The target is Thiamine S protein from Bacteroidota: MATVIIPTPLRKFTDQQASVKLDAETVQAAIDRLIELYPVLAQHLLDKEGQVRAFVRIFLEDEDILALDGPNTALKSDSTLSIIPAIAGGIDL

The starting antibody Fv, numbered sequentially along each chain, is: VH: QVQLVQSGAEVKKPGASVKVSCKASGYTSKIYIFHWVRQAPGQGLEWMGYIYFFDGETNYHQNFKDRVTMTRDTSISTAYMELSRLRSDDTAVYYCAREDLLEDSFGFFDPWGQGTTVTVSS VL: DIVMSQSPSSLSASVGDRVTITCKSSQSVYSSFFGDDILAWYQQKPGKSPKLLIYWADDRASGVPDRFSGSGSGTDFTLTISSLQPEDFATYYCQQARSGWTFGQGTKLEIK

Backbone model:
């Protein structure tokens, strides 16, 4: 199972969990599965069209997935994804 | 634990430039930001800008935008802040500080470097 | 853009006193995206770098004694030291990170 690291301010929406383990073959599948488990995260991670928000950065280990295959980036059972929803001082919601 | 070690004190003349380094040790991730904050003698803390360690993306405070350049070298875990066209009122202690985007203190600075004193005098 | 104003600018107190320092922002520092107030408190002793005490308005950083507490919301925040110790004489700064990063002007806490 891949591990998804949850940013501290969103942990209230994942039952206070700092990480979520899930089965997914790609980054996109992992995000879809995460939202299936925790639907409130959709309004934090997805835009109106259901796409990952432009200011959300997703890292596989230490690599931004945009330097890999983007949402189609393949995952292994020991993969760690990190979701960075914004740089703190740059968000206005 | 992550530790930030800065380069040594600098004495400069007005009009010169200074480049301060900040080396991170004990770090295992590239998902963090180096912030630069200065403190003039007897004064408070003034945020100067940041550099995102992974891709080198920068954001500078308007007061420094025309004179500051922040860079990093991922191969040696080091960030740099260069301030040009120095004036006497740039005399200050310059701190680097880390914002780890994965920690509980997300959005805030922990740890800080030890500071680098820059003195600008004729 | 968000101006942080601390009060008082300085105060004198004795060991064992309860001390309260306030911080007021020119705009709300609450983030609906994060669901919390993006406000921190730092301690700085003479000749030393700042040390994070409180983040998210009321969460203590690792290793910070229970006598330190943060409270408030929106625009009005308070740092409280419940029983002042000799090592607590320092300058204290609040900081917002809701829109940019700005610090209060500092509050110097001196021994009486």
């Amino acid at each position: 199972m891949a591990t998804v690291i949850i940013p501290t301010p969103l942990r209230k929406f994942t039952d206070q969990q700092a990480s979520v383990k899930l089965d997914a073959e790609t980054v996109q599948a992992a995000i879809d599965r995460l939202i299936e488990l925790y639907p409130v995260l959709a309004q934090h991670l997805l835009d109106k069209e259901g796409q990952v928000r432009a200011f959300v950065r997703i890292f596989l280990e230490d690599e931004d997935i945009l330097a890999l295959d983007g949402p189609n980036t393949a995952l292994k059972s020991d993969s760690t994804l990190s979701i960075i929803p914004a740089i703190a001082g740059g968000i206005d919601l | 634990q992550v530790q930030l070690v800065q380069s040594g004190a600098e004495v400069k003349k007005p009009g010169a430039s200074v480049k301060v380094s900040c080396k991170a040790s004990g770090y295992t991730s590239k998902i963090y930001i180096f912030h630069w904050v200065r403190q003039a003698p007897g004064q408070g803390l003034e945020w100067m800008g940041y550099i995102y360690f992974f891709d080198g993306e920068t954001n500078y405070h308007q007061n420094f935008k025309d004179r500051v350049t922040m860079t990093r070298d991922t191969s040696i875990s080091t960030a740099y802040m260069e301030l040009s066209r120095l004036r006497s009122d740039d005399t200050a202690v310059y701190y680097c500080a880390r914002e780890d985007l994965l920690e509980d203190s997300f959005g805030f600075f922990d740890p800080w470097g030890q500071g680098t004193t820059v003195t600008v005098s004729s | 853009d968000i101006v942080m104003s601390q009060s008082p600018s300085s105060l004198s107190a004795s060991v064992g006193d309860r001390v309260t320092i306030t911080c007021k922002s020119s705009q709300s520092v609450y983030s609906s995206f994060f669901g919390d107030d993006i406000l921190a408190w730092y301690q700085q002793k003479p000749g030393k770098s700042p040390k994070l005490l409180i983040y998210w308005a009321d969460d203590r950083a690792s290793g910070v004694p229970d006598r330190f507490s943060g409270s408030g919301s929106g625009t009005d925040f308070t740092l409280t030291i419940s029983s002042l110790q000799p090592e607590d004489f320092a300058t204290y700064y609040c900081q917002q990170a809701r829109s940019g990063w700005t610090f209060g002007q500092g509050t110097k806490l001196e021994i009486k």

All structures and binding outcomes here are computed predictions, not measurements.

Round 1. What happens with heavy S29F, light R98Y and light W101I?

Result: The variant ranks far lower than the starting design, which remains the incumbent. The mutations remove heavy Ser29's hydrogen bond to target Asp62, light Arg98's salt bridge to target Asp92, and the light Trp101 ring lying against target Ile87 and Gly89. The new complex cannot be modelled reliably, so blame cannot be divided.

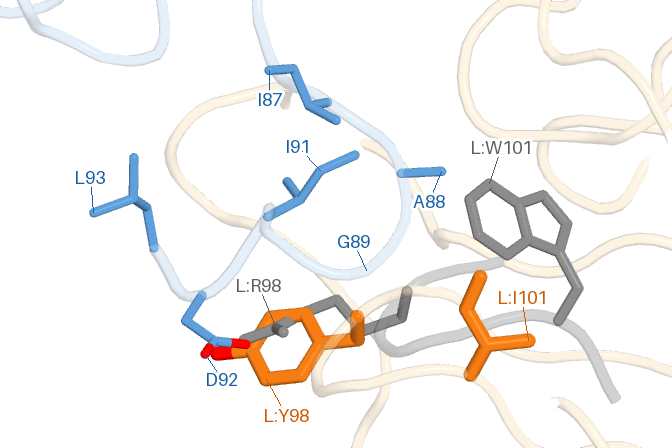
Light R98Y and W101I near target Ile87, Gly89 and Asp92, with old side chains gray, new ones orange and target residues blue. Dashes in these pictures mark polar contacts in a single prediction; the description keeps to bonds found in a majority of the models.

Round 2. How do heavy S29N, heavy E57R and light F33G fare?

Result: Predicted affinity decreases sharply, and the binding geometry is uncertain. Heavy Glu57 pairs with target Arg57, which an arginine would probably repel. Glycine also removes the light Phe33 ring that rests against target His44, Phe55, Pro85 and Ile91.

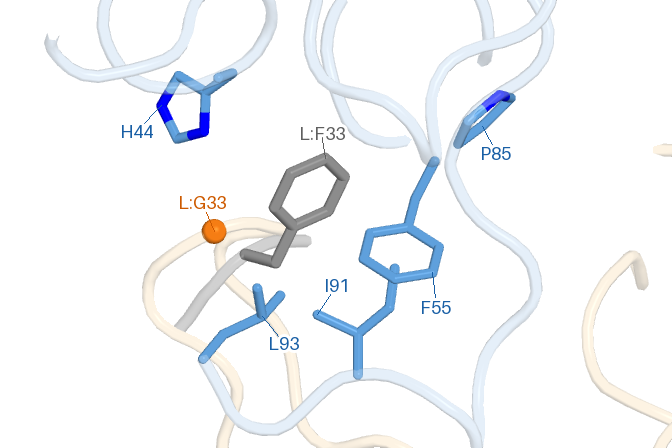
Light F33G beside target His44, Phe55, Pro85 and Ile91.

Round 3. What follows from heavy E57D and heavy F109L?

Result: The pair is predicted to impair binding. Aspartate keeps the charge of heavy Glu57 but may be too short to reach target Arg57, while heavy Phe109 has no consistent target contact to lose. Without a dependable model, this remains conjecture.

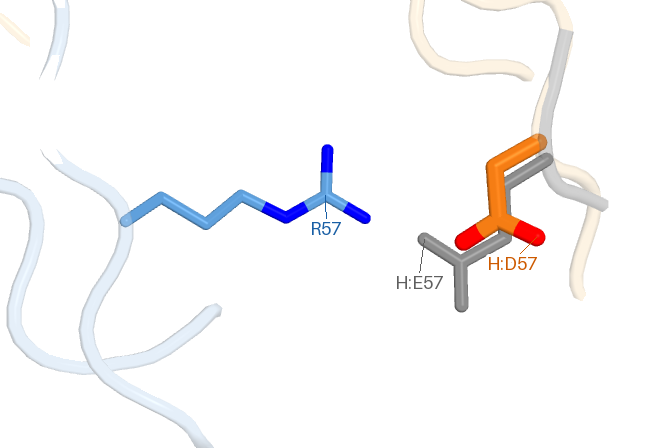
Heavy E57D near target Arg57, with the variant overlaid on the incumbent's pose.

Round 4. What do heavy E103L and light R98I do?

Result: The design ranks lower. Heavy Leu103 loses the backbone hydrogen bond that glutamate makes to target Thr8. Light Ile98 still touches target Asp92 but cannot form arginine's salt bridge, suggesting that hydrocarbon is a poor replacement for these polar links.

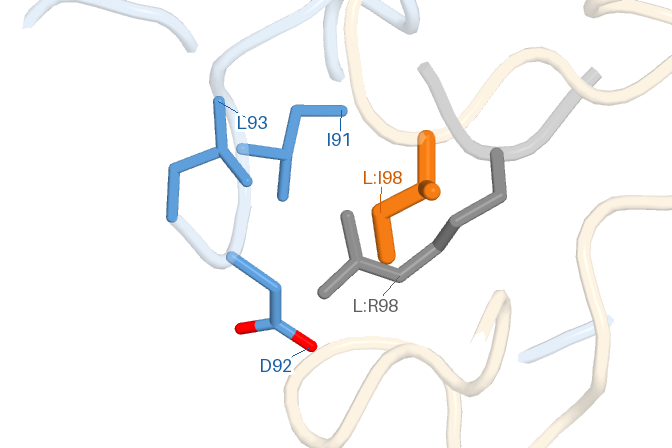
Light R98I beside target Ile91, Asp92 and Leu93.

Round 5. How does heavy I31Q with light S32G compare?

Result: It is computed to be unfavorable. Heavy Ile31 in CDR-H1 nestles against target Phe59 and Ile84, a hydrophobic patch that polar glutamine fails to hold. Light Ser32 only grazes target His44, so the heavy mutation is the likelier cause.

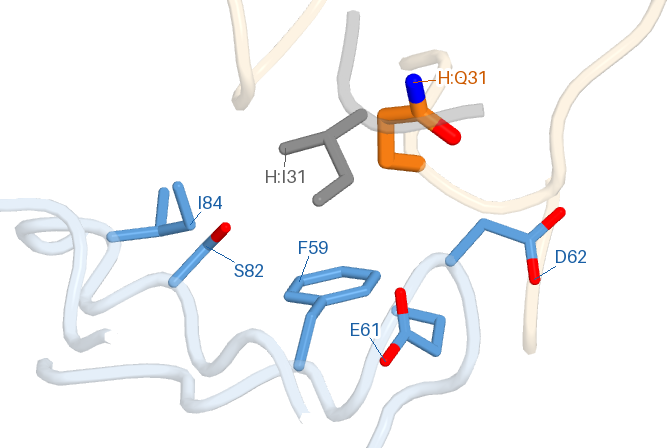
Heavy I31Q near target Phe59, Asp62 and Ile84.

Round 6. What is the effect of heavy K30H and heavy F54Y?

Result: Predicted affinity decreases. Heavy Tyr54 keeps the ring contact with target Phe59 and adds a hydrogen bond to the target Asp64 backbone. However, heavy His30 largely lets go of target Asp62, and in CDR-H3, Glu103 and Asp104 lose their links to target Thr8 and Arg11, respectively. These losses may outweigh the gain.

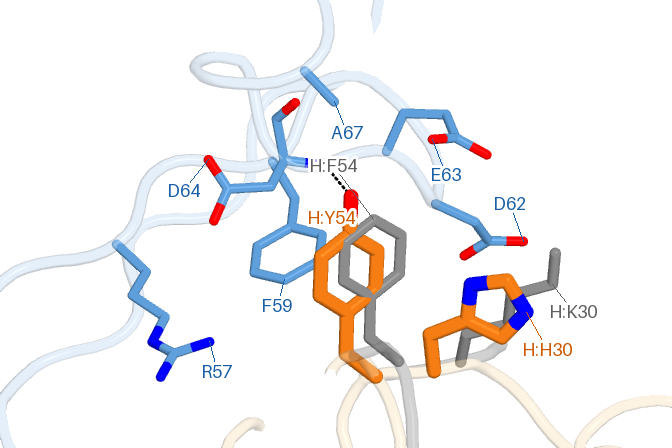
Heavy F54Y and K30H near target Phe59, Asp62 and Asp64.

Round 7. What about heavy E99L, light A97L and light R98M?

Result: This combination ranks lower. In CDR-L3, Leu97 loses alanine's backbone hydrogen bond to target Gly89, and uncharged Met98 meets target Asp92 without a salt bridge. Heavy Glu99 has only a marginal contact with target Ala88 to give up, so the light-chain losses seem more important.

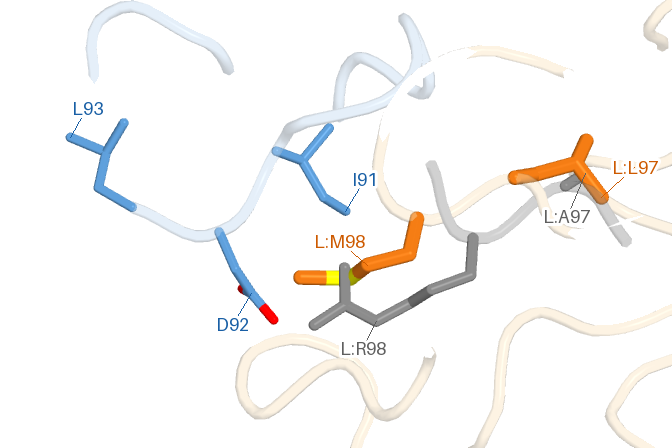
Light R98M and A97L with target Ile91, Asp92 and Leu93.

Round 8. How does heavy E57D fare alongside light A97S?

Result: The mutations are predicted to impair binding. The original residues bond to target Arg57 and Gly89, respectively, but no trustworthy pose shows what their replacements do. Both variants carrying heavy Asp57 fall behind, hinting that side-chain length matters there.

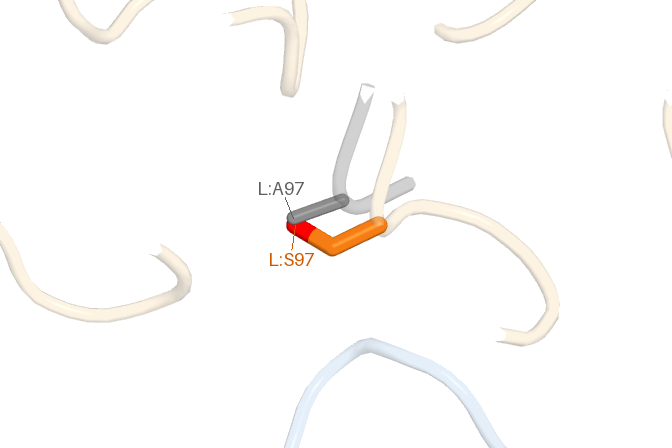
Light A97S, with no target residue near enough to draw.

Round 9. What comes of heavy F54Y, light G35D and light I38L?

Result: The design ranks higher and becomes the incumbent. Heavy Tyr54 stays against target Phe59 and, unlike phenylalanine, hydrogen-bonds to target Glu63 and the Asp64 backbone. Light Leu38 gains a contact with target Ala88, while light Asp35 preserves the backbone bond to target Lys12. Given round 6, any benefit from the tyrosine hydroxyl appears to depend on the accompanying mutations.

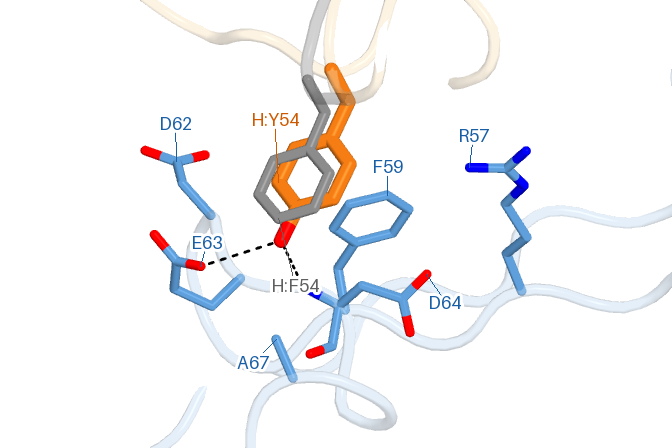
Heavy F54Y beside target Phe59, Glu63 and Asp64.

Round 10. What changes with heavy Y52W and light D35Q?

Result: Predicted affinity increases, and both mutations carry forward. The larger ring of heavy Trp52 reaches target Phe59 as well as Arg57 and Ile87. Light Gln35 keeps the backbone bond to target Lys12 and extends to target Phe13. Either added contact could explain the gain.

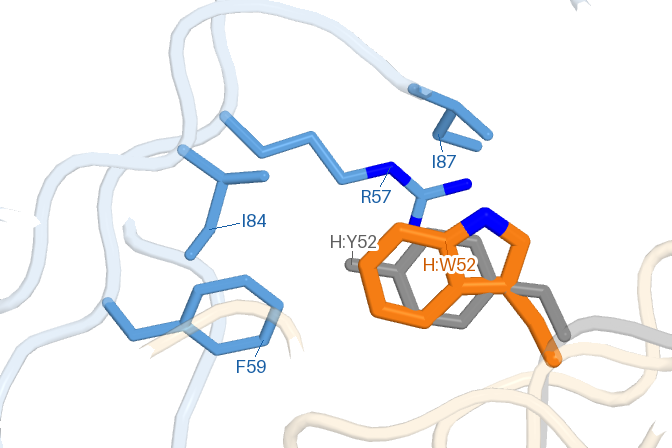
Heavy Y52W among target Arg57, Phe59, Ile84 and Ile87.

Round 11. Where do heavy K30R, heavy G107F and light Q35D place the design?

Result: It ranks lower. Heavy Arg30 gains a salt bridge to target Glu63, and heavy Phe107 leans on target Ala88. Yet heavy Trp52 leaves target Phe59 and Ile87, and light Asp35 gives up target Phe13. Added bulk may be disturbing the existing fit.

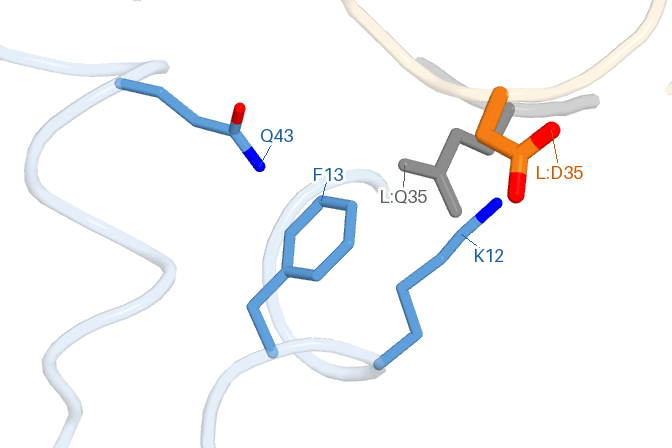
Light Q35D near target Lys12, Phe13 and Gln43.

Round 12. What if heavy Y54F and light Q35G restore the starting residues?

Result: The reversal is computed to be unfavorable. Without the hydroxyl, heavy Phe54 loses the hydrogen bonds to target Glu63 and Asp64. Light Gly35 retains the backbone bond to target Lys12 but has no side chain to reach target Phe13. Either loss may be responsible.

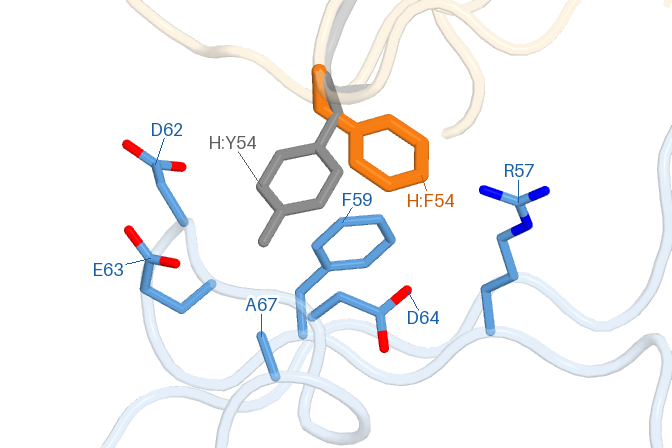
Heavy Y54F beside target Arg57, Phe59, Glu63 and Asp64.

Round 13. How do heavy F106M and light Q35D compare?

Result: Predicted affinity is about unchanged, and the incumbent stays. Heavy Met106 still covers target Pro9, trading target Ala88 for Pro85, so a flexible hydrophobic side chain appears adequate. Light Asp35 leaves target Phe13 but settles against Lys12, suggesting that the glutamine contact is replaceable.

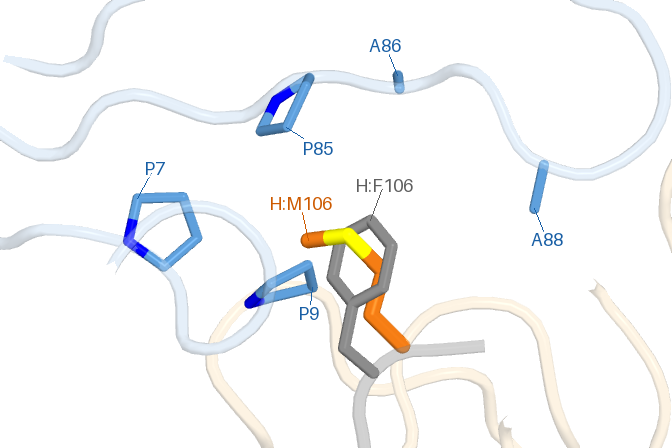
Heavy F106M near target Pro9, Pro85 and Ala88.

Round 14. What follows from heavy Y54H and light A97M?

Result: The variant ranks about level and is not adopted. Heavy His54 keeps only the contact with target Phe59, and light Met97 exchanges the backbone bond to target Gly89 for packing against target Ile87. A new hydrogen bond from heavy Tyr50 to the target Ala88 backbone may help compensate.

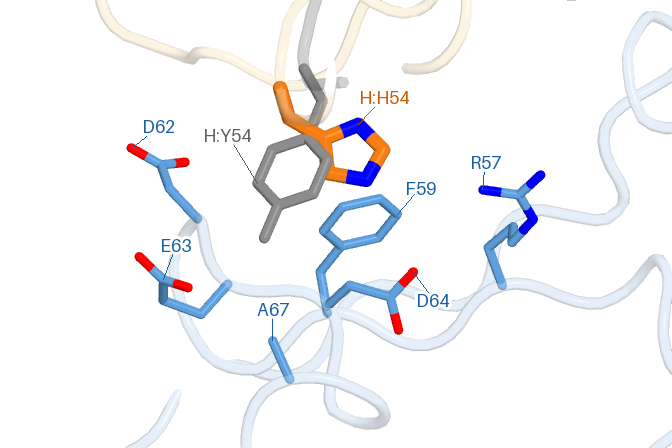
Heavy Y54H beside target Phe59, Glu63 and Asp64.

Round 15. What do heavy L101T and light W101Q do?

Result: They are predicted to impair binding. Heavy Thr101 still meets target Ile84, but light Gln101 loses tryptophan's hold on target Ile87, Ala88 and Gly89, and the antibody shifts position. The broad ring plausibly helps seat this stretch of the target.

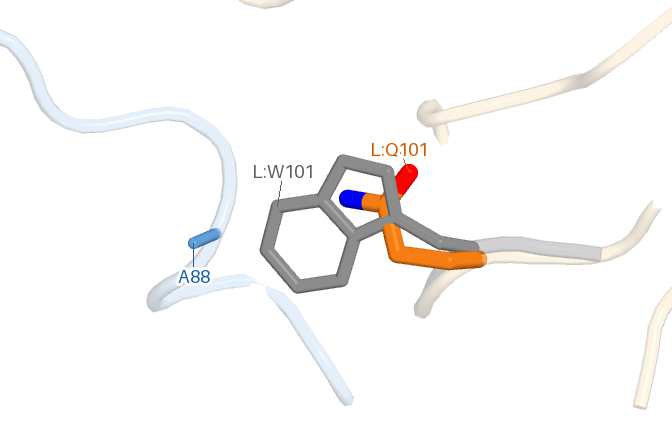
Light W101Q near target Ala88, with the old binder overlaid on the new pose.

Round 16. What is the effect of light F33Y and light G100S?

Result: The pair is predicted to improve binding, giving a new incumbent. Light Tyr33 keeps its ring against target His44, Phe55 and Pro85, reaches Ile87, and adds a hydrogen bond to the His44 backbone. Light Ser100 preserves glycine's backbone bond to target Gly89. The tyrosine is the more evident explanation, though it is not tested alone.

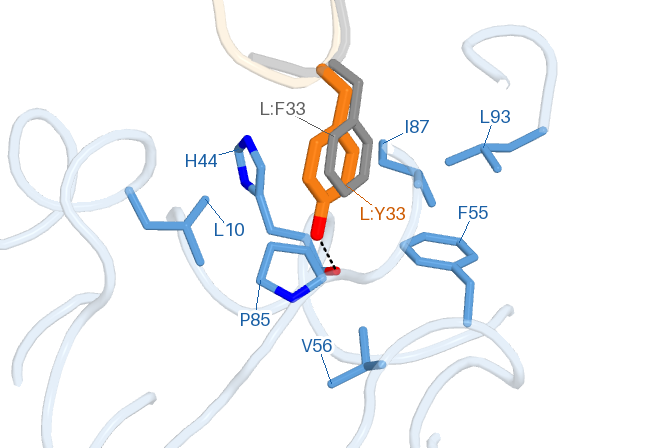
Light F33Y among target His44, Phe55, Pro85 and Ile87.

Round 17. How do heavy K30R and heavy G107F fare on this background?

Result: Predicted affinity decreases. Heavy Lys30 already pairs with target Glu63 here, so arginine adds only a bond to the target Asp62 backbone. Heavy Phe107 contacts target Ile87 and Ala88, but heavy Glu57 loses its salt bridge to target Arg57, and light Ala97 its bond to target Gly89. As in round 11, local gains seem to cost contacts elsewhere.

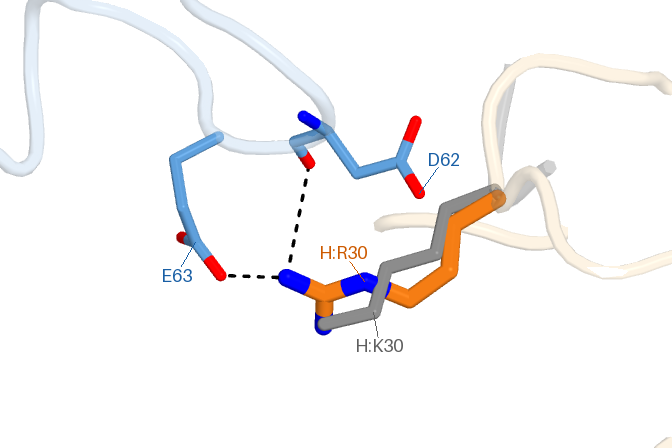
Heavy K30R beside target Asp62 and Glu63.

The best design is the incumbent from round 16, carrying heavy Y52W and F54Y with light F33Y, G35Q, I38L and G100S. It ranks far higher than the start, and its interface is predicted with moderate confidence.

Its sequence is: VH: QVQLVQSGAEVKKPGASVKVSCKASGYTSKIYIFHWVRQAPGQGLEWMGYIWFYDGETNYHQNFKDRVTMTRDTSISTAYMELSRLRSDDTAVYYCAREDLLEDSFGFFDPWGQGTTVTVSS VL: DIVMSQSPSSLSASVGDRVTITCKSSQSVYSSYFQDDLLAWYQQKPGKSPKLLIYWADDRASGVPDRFSGSGSGTDFTLTISSLQPEDFATYYCQQARSSWTFGQGTKLEIK

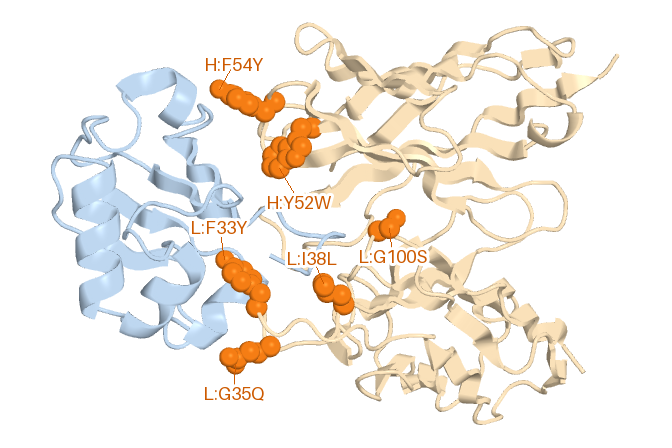
The whole final complex, with the target pale blue, the binder pale orange and side chains that differ from the start as orange spheres.

The predictions favor hydrophobic packing bordered by matched polar contacts, although every residue's role is inferred from grouped mutations. Heavy Ile31, Leu101 and Leu102 cover the patch formed by target Phe59 and Ile84, and phenylalanine or methionine at heavy 106 covers target Pro9. Tryptophan suits heavy 52, against target Arg57, and light 101, against target Ala88 and Gly89. Tyrosines at light 33 and heavy 54 combine ring packing with hydrogen bonds to the target backbone, though histidine at heavy 54 is tolerated in one pairing.

The favored charges are heavy Asp55 and Glu57 facing target Arg57, heavy Asp104 facing target Arg11, heavy Lys30 facing target Glu63, and light Arg98 facing target Asp92. The predictions disfavor designs that shorten heavy Glu57 or reverse its charge, neutralize light Arg98, make heavy 31 polar, strip the rings from light 33 or 101, or combine arginine at heavy 30 with a bulky ring at heavy 107.